# Designing a minibinder against a phage tail assembly protein

How do you grip a surface that is both oily and charged? Our site, on a bacterial phage tail assembly protein, mixes tyrosine rings with acidic and basic side chains. A binder has to cover the rings while giving the polar groups something in exchange for the water they lose.

Here is the target: MSSPIEQRAFVELPVGVLNKEGELQREAEVRAVTGGDEFYIGMSAEYTRNPNDLVYKTLLLSRCVRRIGTNTVVTMADIKKLHVQDVRALEYAIYKLSYGAAAIPKGDPSKPGGSA

And here is our starting binder, 69 residues forming two helices and a connecting loop: GLSERERERERERERELEAILLPLFGKFLDIASELSKGVKSPAENIEIRLAVYREFDKVAERVRRAAAQ

Backbone model:
Amino acid sequence: MSSPIEQRAFVELPVGVLNKEGELQREAEVRAVTGGDEFYIGMSAEYTRNPNDLVYKTLLLSRCVRRIGTNTVVTMADIKKLHVQDVRALEYAIYKLSYGAAAIPKGDPSKPGGSA
Amino acid sequence: GLSERERERERERERELEAILLPLFGKFLDIASELSKGVKSPAENIEIRLAVYREFDKVAERVRRAAAQ
């Protein structure tokens, strides 16, 4: 059901976005990219129709951004409405979780399989 | 305590590093977009982005080492 291990990062949006009630939302949460995200995007109708980096990036964000303020169901439309500085902050946070030097978990003396 | 001062100093250093690295990361993303122009293969576009990430990681490491001096 839910993933037992999911790295998440809090992101403060430099500009922010208004919610449906007109309240400024400056907080977001992101998760790391998975192989499933990359596979999904590569097979998606949106990317297949327009295989460019901007479409890839927007799809990736819609999958990895888990919350924008009170909005917990983030779509491509939500991503497209963000200020460019907010998009950059989100991309950077996702990059750090997924590919940056800190993305590799520190050694923890754990068994090779099974959990206790 | 003294360890709290050290942790606060580390947080400030990290913020300074992030202020340098975030704009630089943006420039590397612009490079990825330029390299992807005319590329129609989804797999090739992904590989270009990953290659650019690897190059950014090298630069970020050098910046971190310089800041530690």

Every structure and every judgement of binding here is computed, not measured. Each design mutates the best binder so far, which we call the reference.

1. We begin with P42L, early in the binder's second helix, where proline rests against target Y47. Versus the reference, this design is predicted to bind far better. Leucine keeps that contact and reaches target Y56, probably covering the two rings more fully. Elsewhere, hydrogen bonds appear from binder N45 to target D53 and from binder D57 to target Y95. This becomes the reference.

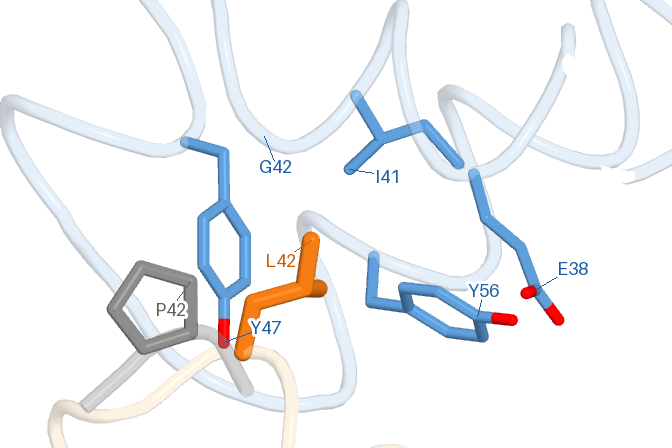
P42L beside target Y47 and Y56, with the old side chain gray, the new one orange and the target's residues blue. Dashes in these pictures mark polar contacts in a single prediction; only those that persist from model to model count as bonds in the text.

2. R49D reverses a charge in the second helix, where arginine lies against target Y56 and forms salt bridges with target D53 and E91. The computed verdict is a large loss. The binder can no longer be placed reliably, plausibly because an acid now faces the acids that arginine paired with.

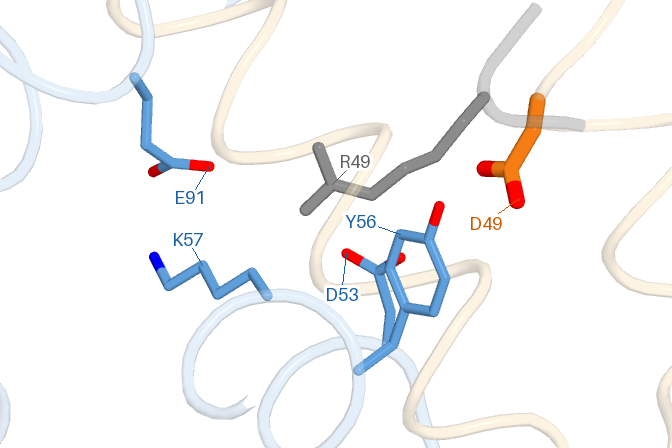
R49D, laid onto the earlier design's pose, near target D53, Y56 and E91.

3. In the first helix, F25S replaces a ring nestled against target E91, Y92 and Y95. This one deserves a look, because it severely impairs predicted binding. No dependable bound arrangement emerges. Serine is presumably too small and polar to cover those tyrosines.

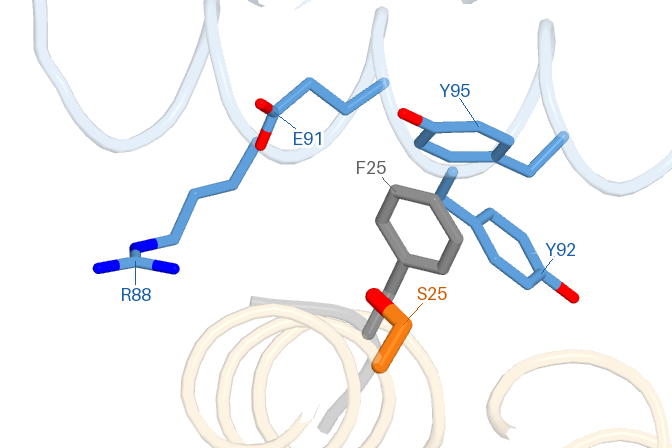
F25S with target E91, Y92 and Y95.

4. N45K changes the second-helix asparagine that hydrogen-bonds to target Y47 and D53. Following this mutation, modelled binding is greatly reduced. Lysine leans on target Y47 but makes neither bond, although binder L42 picks up target I41. A positive charge near an acid apparently cannot, by itself, replace well-aimed hydrogen bonds.

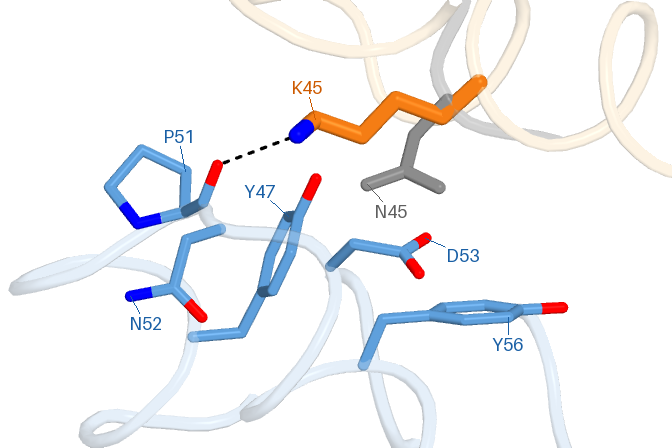
N45K with target Y47, P51 and D53.

5. Now take V39I/Y53A. The loop valine only grazes target P51, while the second-helix tyrosine sits against target Y95 and Y99. Introducing the pair sharply decreases predicted affinity, and the binder's placement becomes uncertain. Losing the aromatic ring is the likelier cause, but this design cannot separate the two mutations.

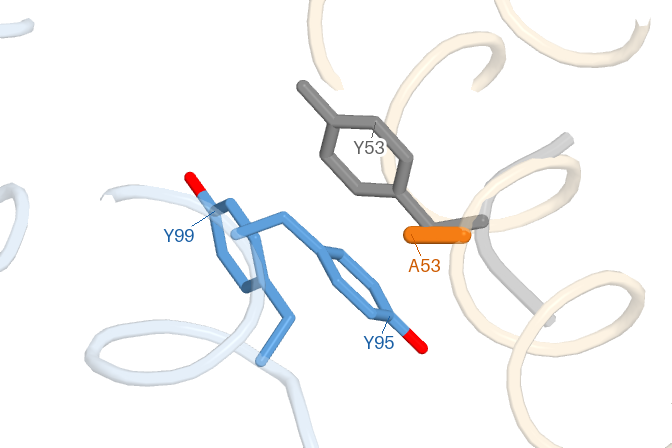
Y53A with target Y95 and Y99.

6. G26W puts tryptophan in the first helix, where glycine just brushes target R88. Against the reference, it is expected to bind worse. The indole does lie on that arginine, so the contacts alone don't explain the loss.

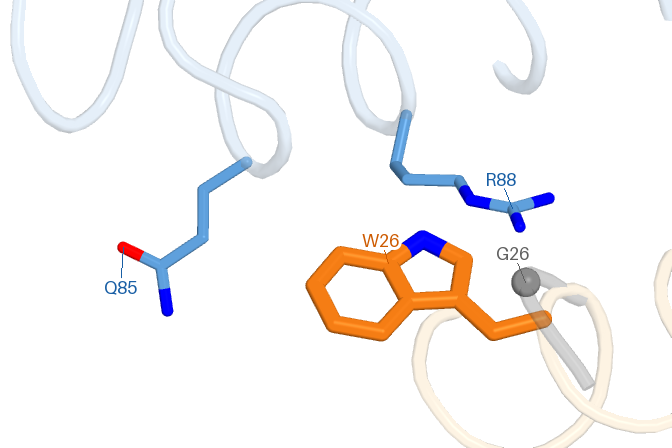
G26W with target Q85 and R88.

7. Y53W enlarges the ring that meets target Y95 and Y99. The verdict is a loss in predicted binding. Tryptophan adds target Y92 and K96, and binder R49 gains a hydrogen bond to target Y95. However, binder E18 and F56 lose their packing against target Y92 and Y95, respectively, and binder N45 loses its bond to target D53. The larger ring seems to gain at its neighbours' expense.

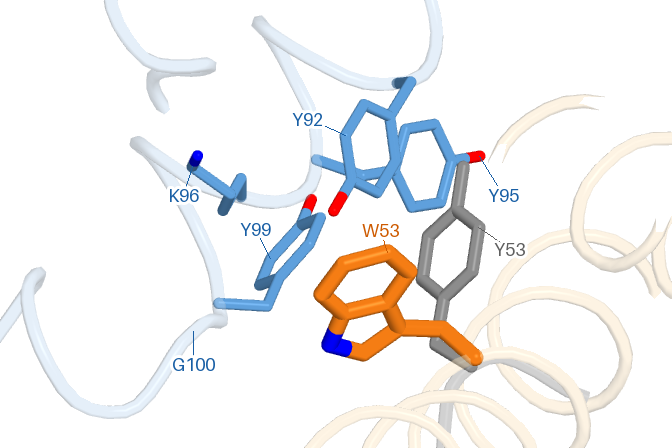
Y53W with target Y92, Y95, K96 and Y99.

8. F25T returns to the phenylalanine covering target E91, Y92 and Y95. It is worth noting, because modelled binding is badly impaired. As with serine, there is no trustworthy complex. An extra methyl group appears to be no substitute for a broad hydrophobic face.

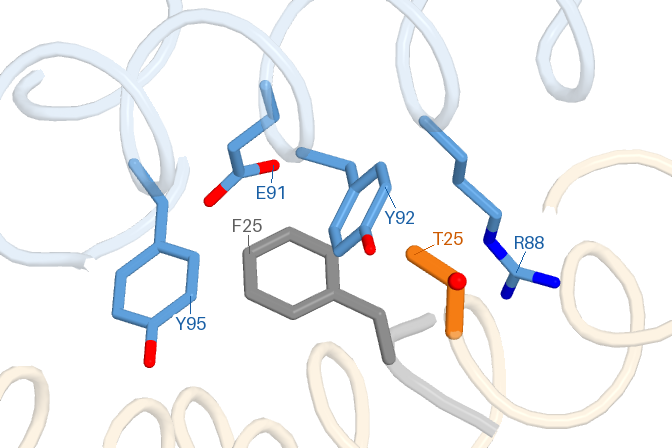
F25T with target E91, Y92 and Y95.

9. D57F replaces the second-helix aspartate that hydrogen-bonds to target Y95. After this mutation, predicted binding falls steeply, and the binder finds no convincing position. Phenylalanine's side chain cannot make that bond and may crowd the site, suggesting a need for a polar residue despite the aromatic surroundings.

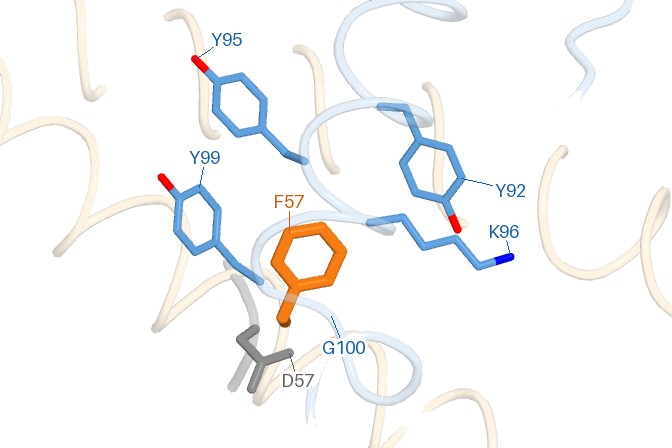
D57F with target Y95, Y99 and G100.

10. L42F puts a ring where leucine touches target Y47 and Y56. Introducing it greatly decreases computed affinity. Phenylalanine additionally reaches target E38, I41 and G42, but binder K40 lets go of target P51, binder I46 leaves target E38, and binder N45 loses its bond to target D53. The extra bulk probably unseats the surrounding residues.

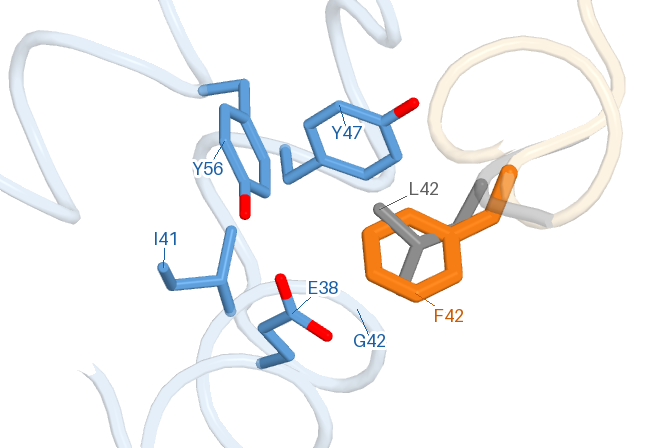
L42F with target E38, I41, G42, Y47 and Y56.

11. R54D changes a second-helix arginine that has no consistent partner on the target. Compared with the reference, it is predicted to bind worse. Aspartate finds no lasting partner either, and the bond from binder N45 to target D53 disappears. The effect may be indirect, through overall charge or aspartate's poor helix propensity.

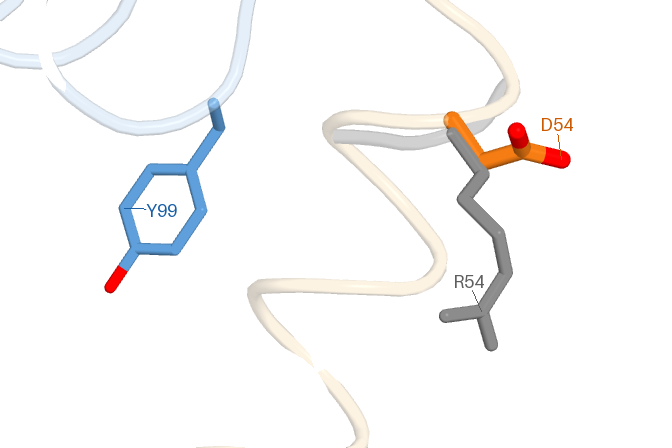
R54D with target Y99.

12. L29M/N45R alters both helices. The leucine rests on target E91, and the asparagine hydrogen-bonds to target Y47 and D53. The computed verdict is a gain. Methionine only skims target R88 and E91. Arginine keeps the bond to target Y47, adds one to the backbone of target P51, forms a salt bridge with target D53 and lies along target N52 and Y56. Binder K40 also gains a backbone hydrogen bond to target Y47. Arginine's branched tip may build a network that lysine could not, though neither mutation is tested alone. Both enter the reference.

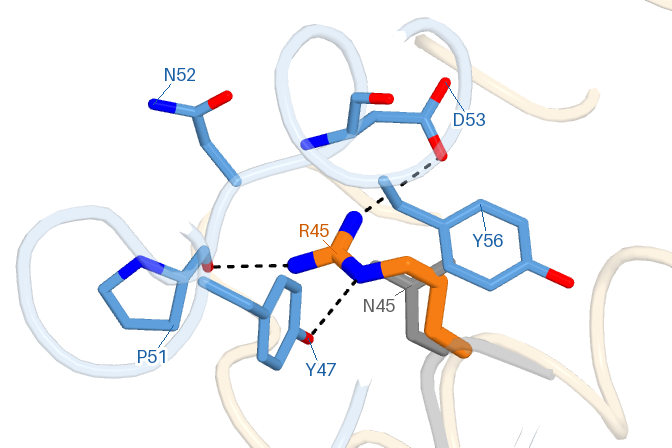
N45R with target Y47, P51, N52, D53 and Y56.

13. L22W enlarges a first-helix leucine tucked against target R88, A89 and Y92. It merits attention, because it strongly impairs predicted binding. Tryptophan retains those partners and adds target P14 and Q85, while binder S33 settles against target D53. These contacts don't account for the loss, though the indole may fit only with strain.

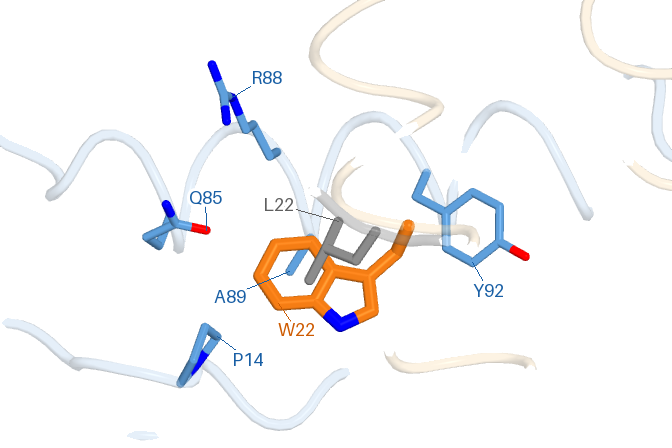
L22W with target P14, Q85, R88, A89 and Y92.

14. S36K sits late in the first helix, where serine touches target D53. Following this mutation, modelled binding is much reduced. Lysine does form a salt bridge with that aspartate, but binder K40 loses its hold on target Y47 and P51, and binder E18 loses its hydrogen bond to target Y92. Target D53 already pairs with binder R45 and R49, so another cation may disturb the arrangement.

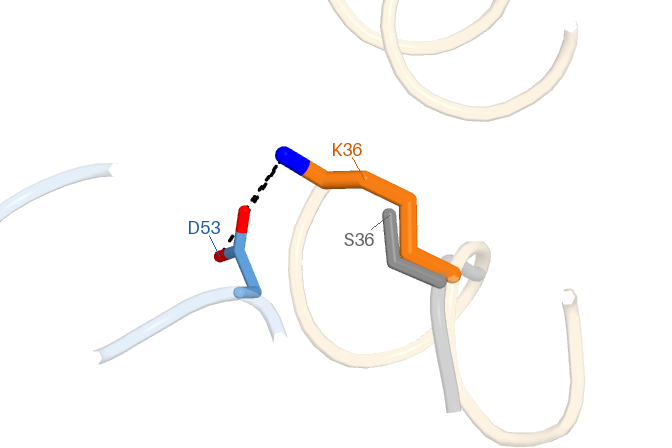
S36K with target D53.

15. I46A trims the second-helix isoleucine that presses on target E38 and Y56. Introducing it decreases predicted affinity by a wide margin. Alanine hardly reaches either residue, and probably leaves a gap in the interface.

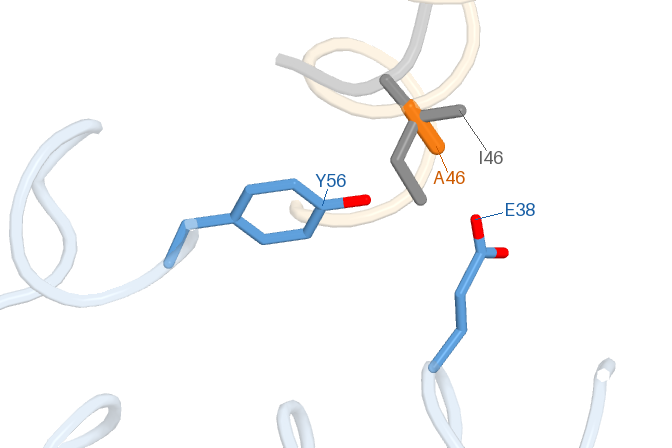
I46A with target E38 and Y56.

16. L42F comes up again, now in a reference carrying L29M/N45R, where leucine touches target I41, Y47 and Y56. Versus this reference, it is expected to bind worse, though the drop is smaller than before. The ring adds target E38 and G42, while binder K40 loses target Y47 and P51, and binder I46 loses target E38. Similar disruption in both backgrounds supports a size limit here.

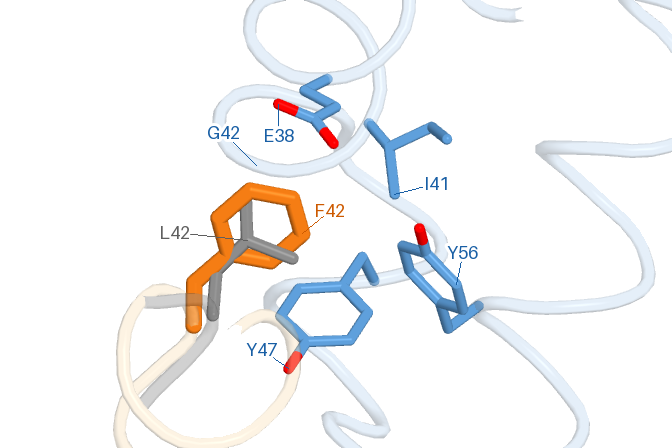
L42F with target E38, I41, G42, Y47 and Y56.

17. I46W puts a larger residue where isoleucine meets target E38 and Y56. The modelled verdict is a loss. Tryptophan keeps both and extends to target V33 and Y99, but binder L22 slips off target R88. Taken with alanine, this suggests that a medium-sized side chain fits best, and that too little bulk costs more than too much.

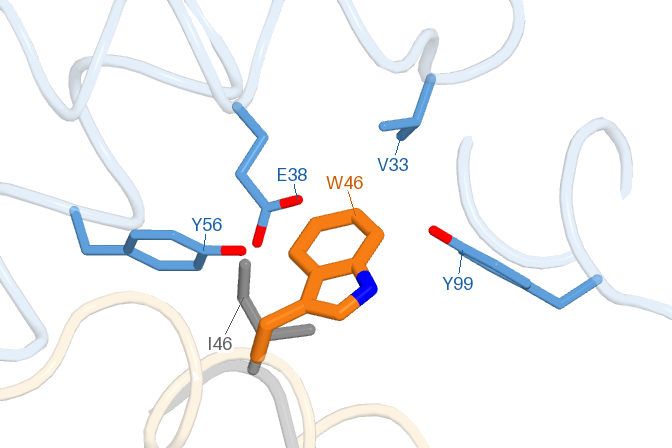
I46W with target V33, E38, Y56 and Y99.

18. D57Q swaps the aspartate bonded to target Y95 for a longer, neutral amide. It is worth a look, because it improves predicted binding. Glutamine instead hydrogen-bonds to the backbone of target Y99 and G100 and touches target A102. Target Y95 gains packing from binder M29 and a hydrogen bond from binder R49, while losing binder F56. Binder S33 trades its bond to target D53 for simple contact. Glutamine's reach and ability to donate hydrogen bonds likely suit this stretch of backbone. We carry it forward.

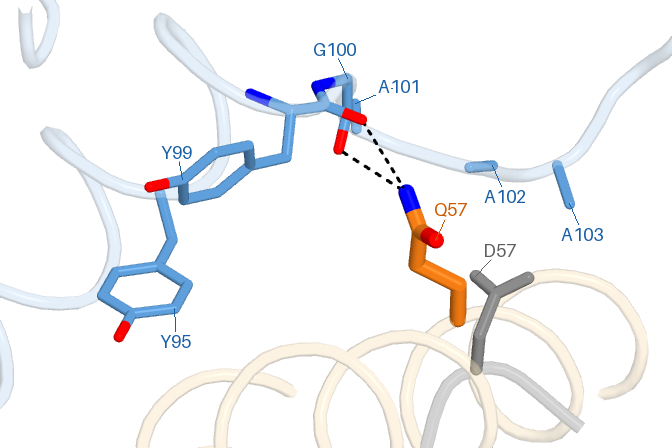
D57Q with target Y95, Y99, G100 and A102.

19. L50I moves the branch point of a second-helix side chain resting on target Y99. Following this mutation, predicted binding is essentially unaltered. Isoleucine meets the same ring, so either shape seems adequate. Binder R49 gains packing against target D53, while binder K40 loses its bond to target Y47 and binder Q57 leaves target A102. The reference keeps leucine.

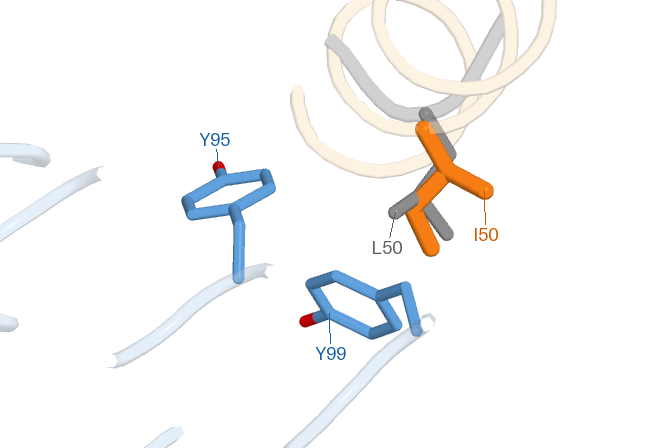
L50I with target Y95 and Y99.

The best binder overall is design 18, which carries L29M/P42L/N45R/D57Q. Its interface is modelled with confidence, and it is predicted to bind far better than the starting binder.

Here is its sequence: GLSERERERERERERELEAILLPLFGKFMDIASELSKGVKSLAERIEIRLAVYREFQKVAERVRRAAAQ

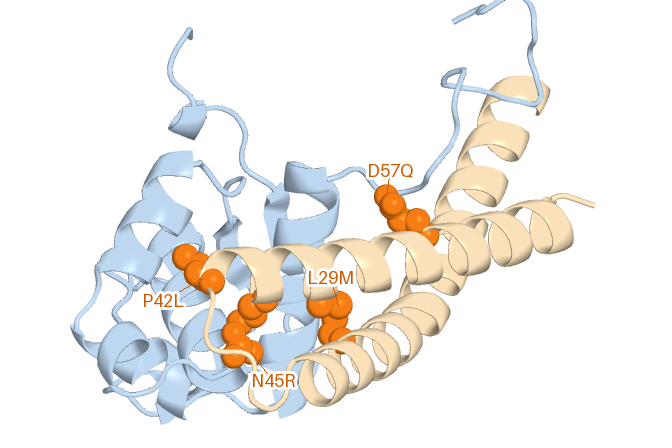
The whole final complex, with the target pale blue, the binder pale orange and the side chains that differ from the start as orange spheres.

So what does this target want? First, the predictions favor well-fitted cover for its tyrosines. That means aromatic rings at binder F25 and Y53, which between them meet target Y92, Y95 and Y99. It also means medium-sized aliphatic side chains: binder L22 against target Y92, binder L42 against target Y47 and Y56, binder I46 against target Y56, and either leucine or isoleucine at binder position 50 against target Y99.

Second, they favor polar groups with the reach and geometry to meet their partners. Binder R49 bridges target D53 and E91. Binder R45, introduced together with M29, ties into target Y47, P51 and D53. Binder Q57 offers an amide to the backbone of target Y99 and G100.

Finally, the predictions argue against shrinking binder positions 25 and 46, and probably 53, and against aspartate at 49 or 54 and lysine at 36 or 45. They also disfavor tryptophan at binder positions 22, 26, 46 and 53, and phenylalanine at 42 and 57. A bigger ring often touches more of this target, but the favored side chain is one that fills its own space and leaves room for its neighbours.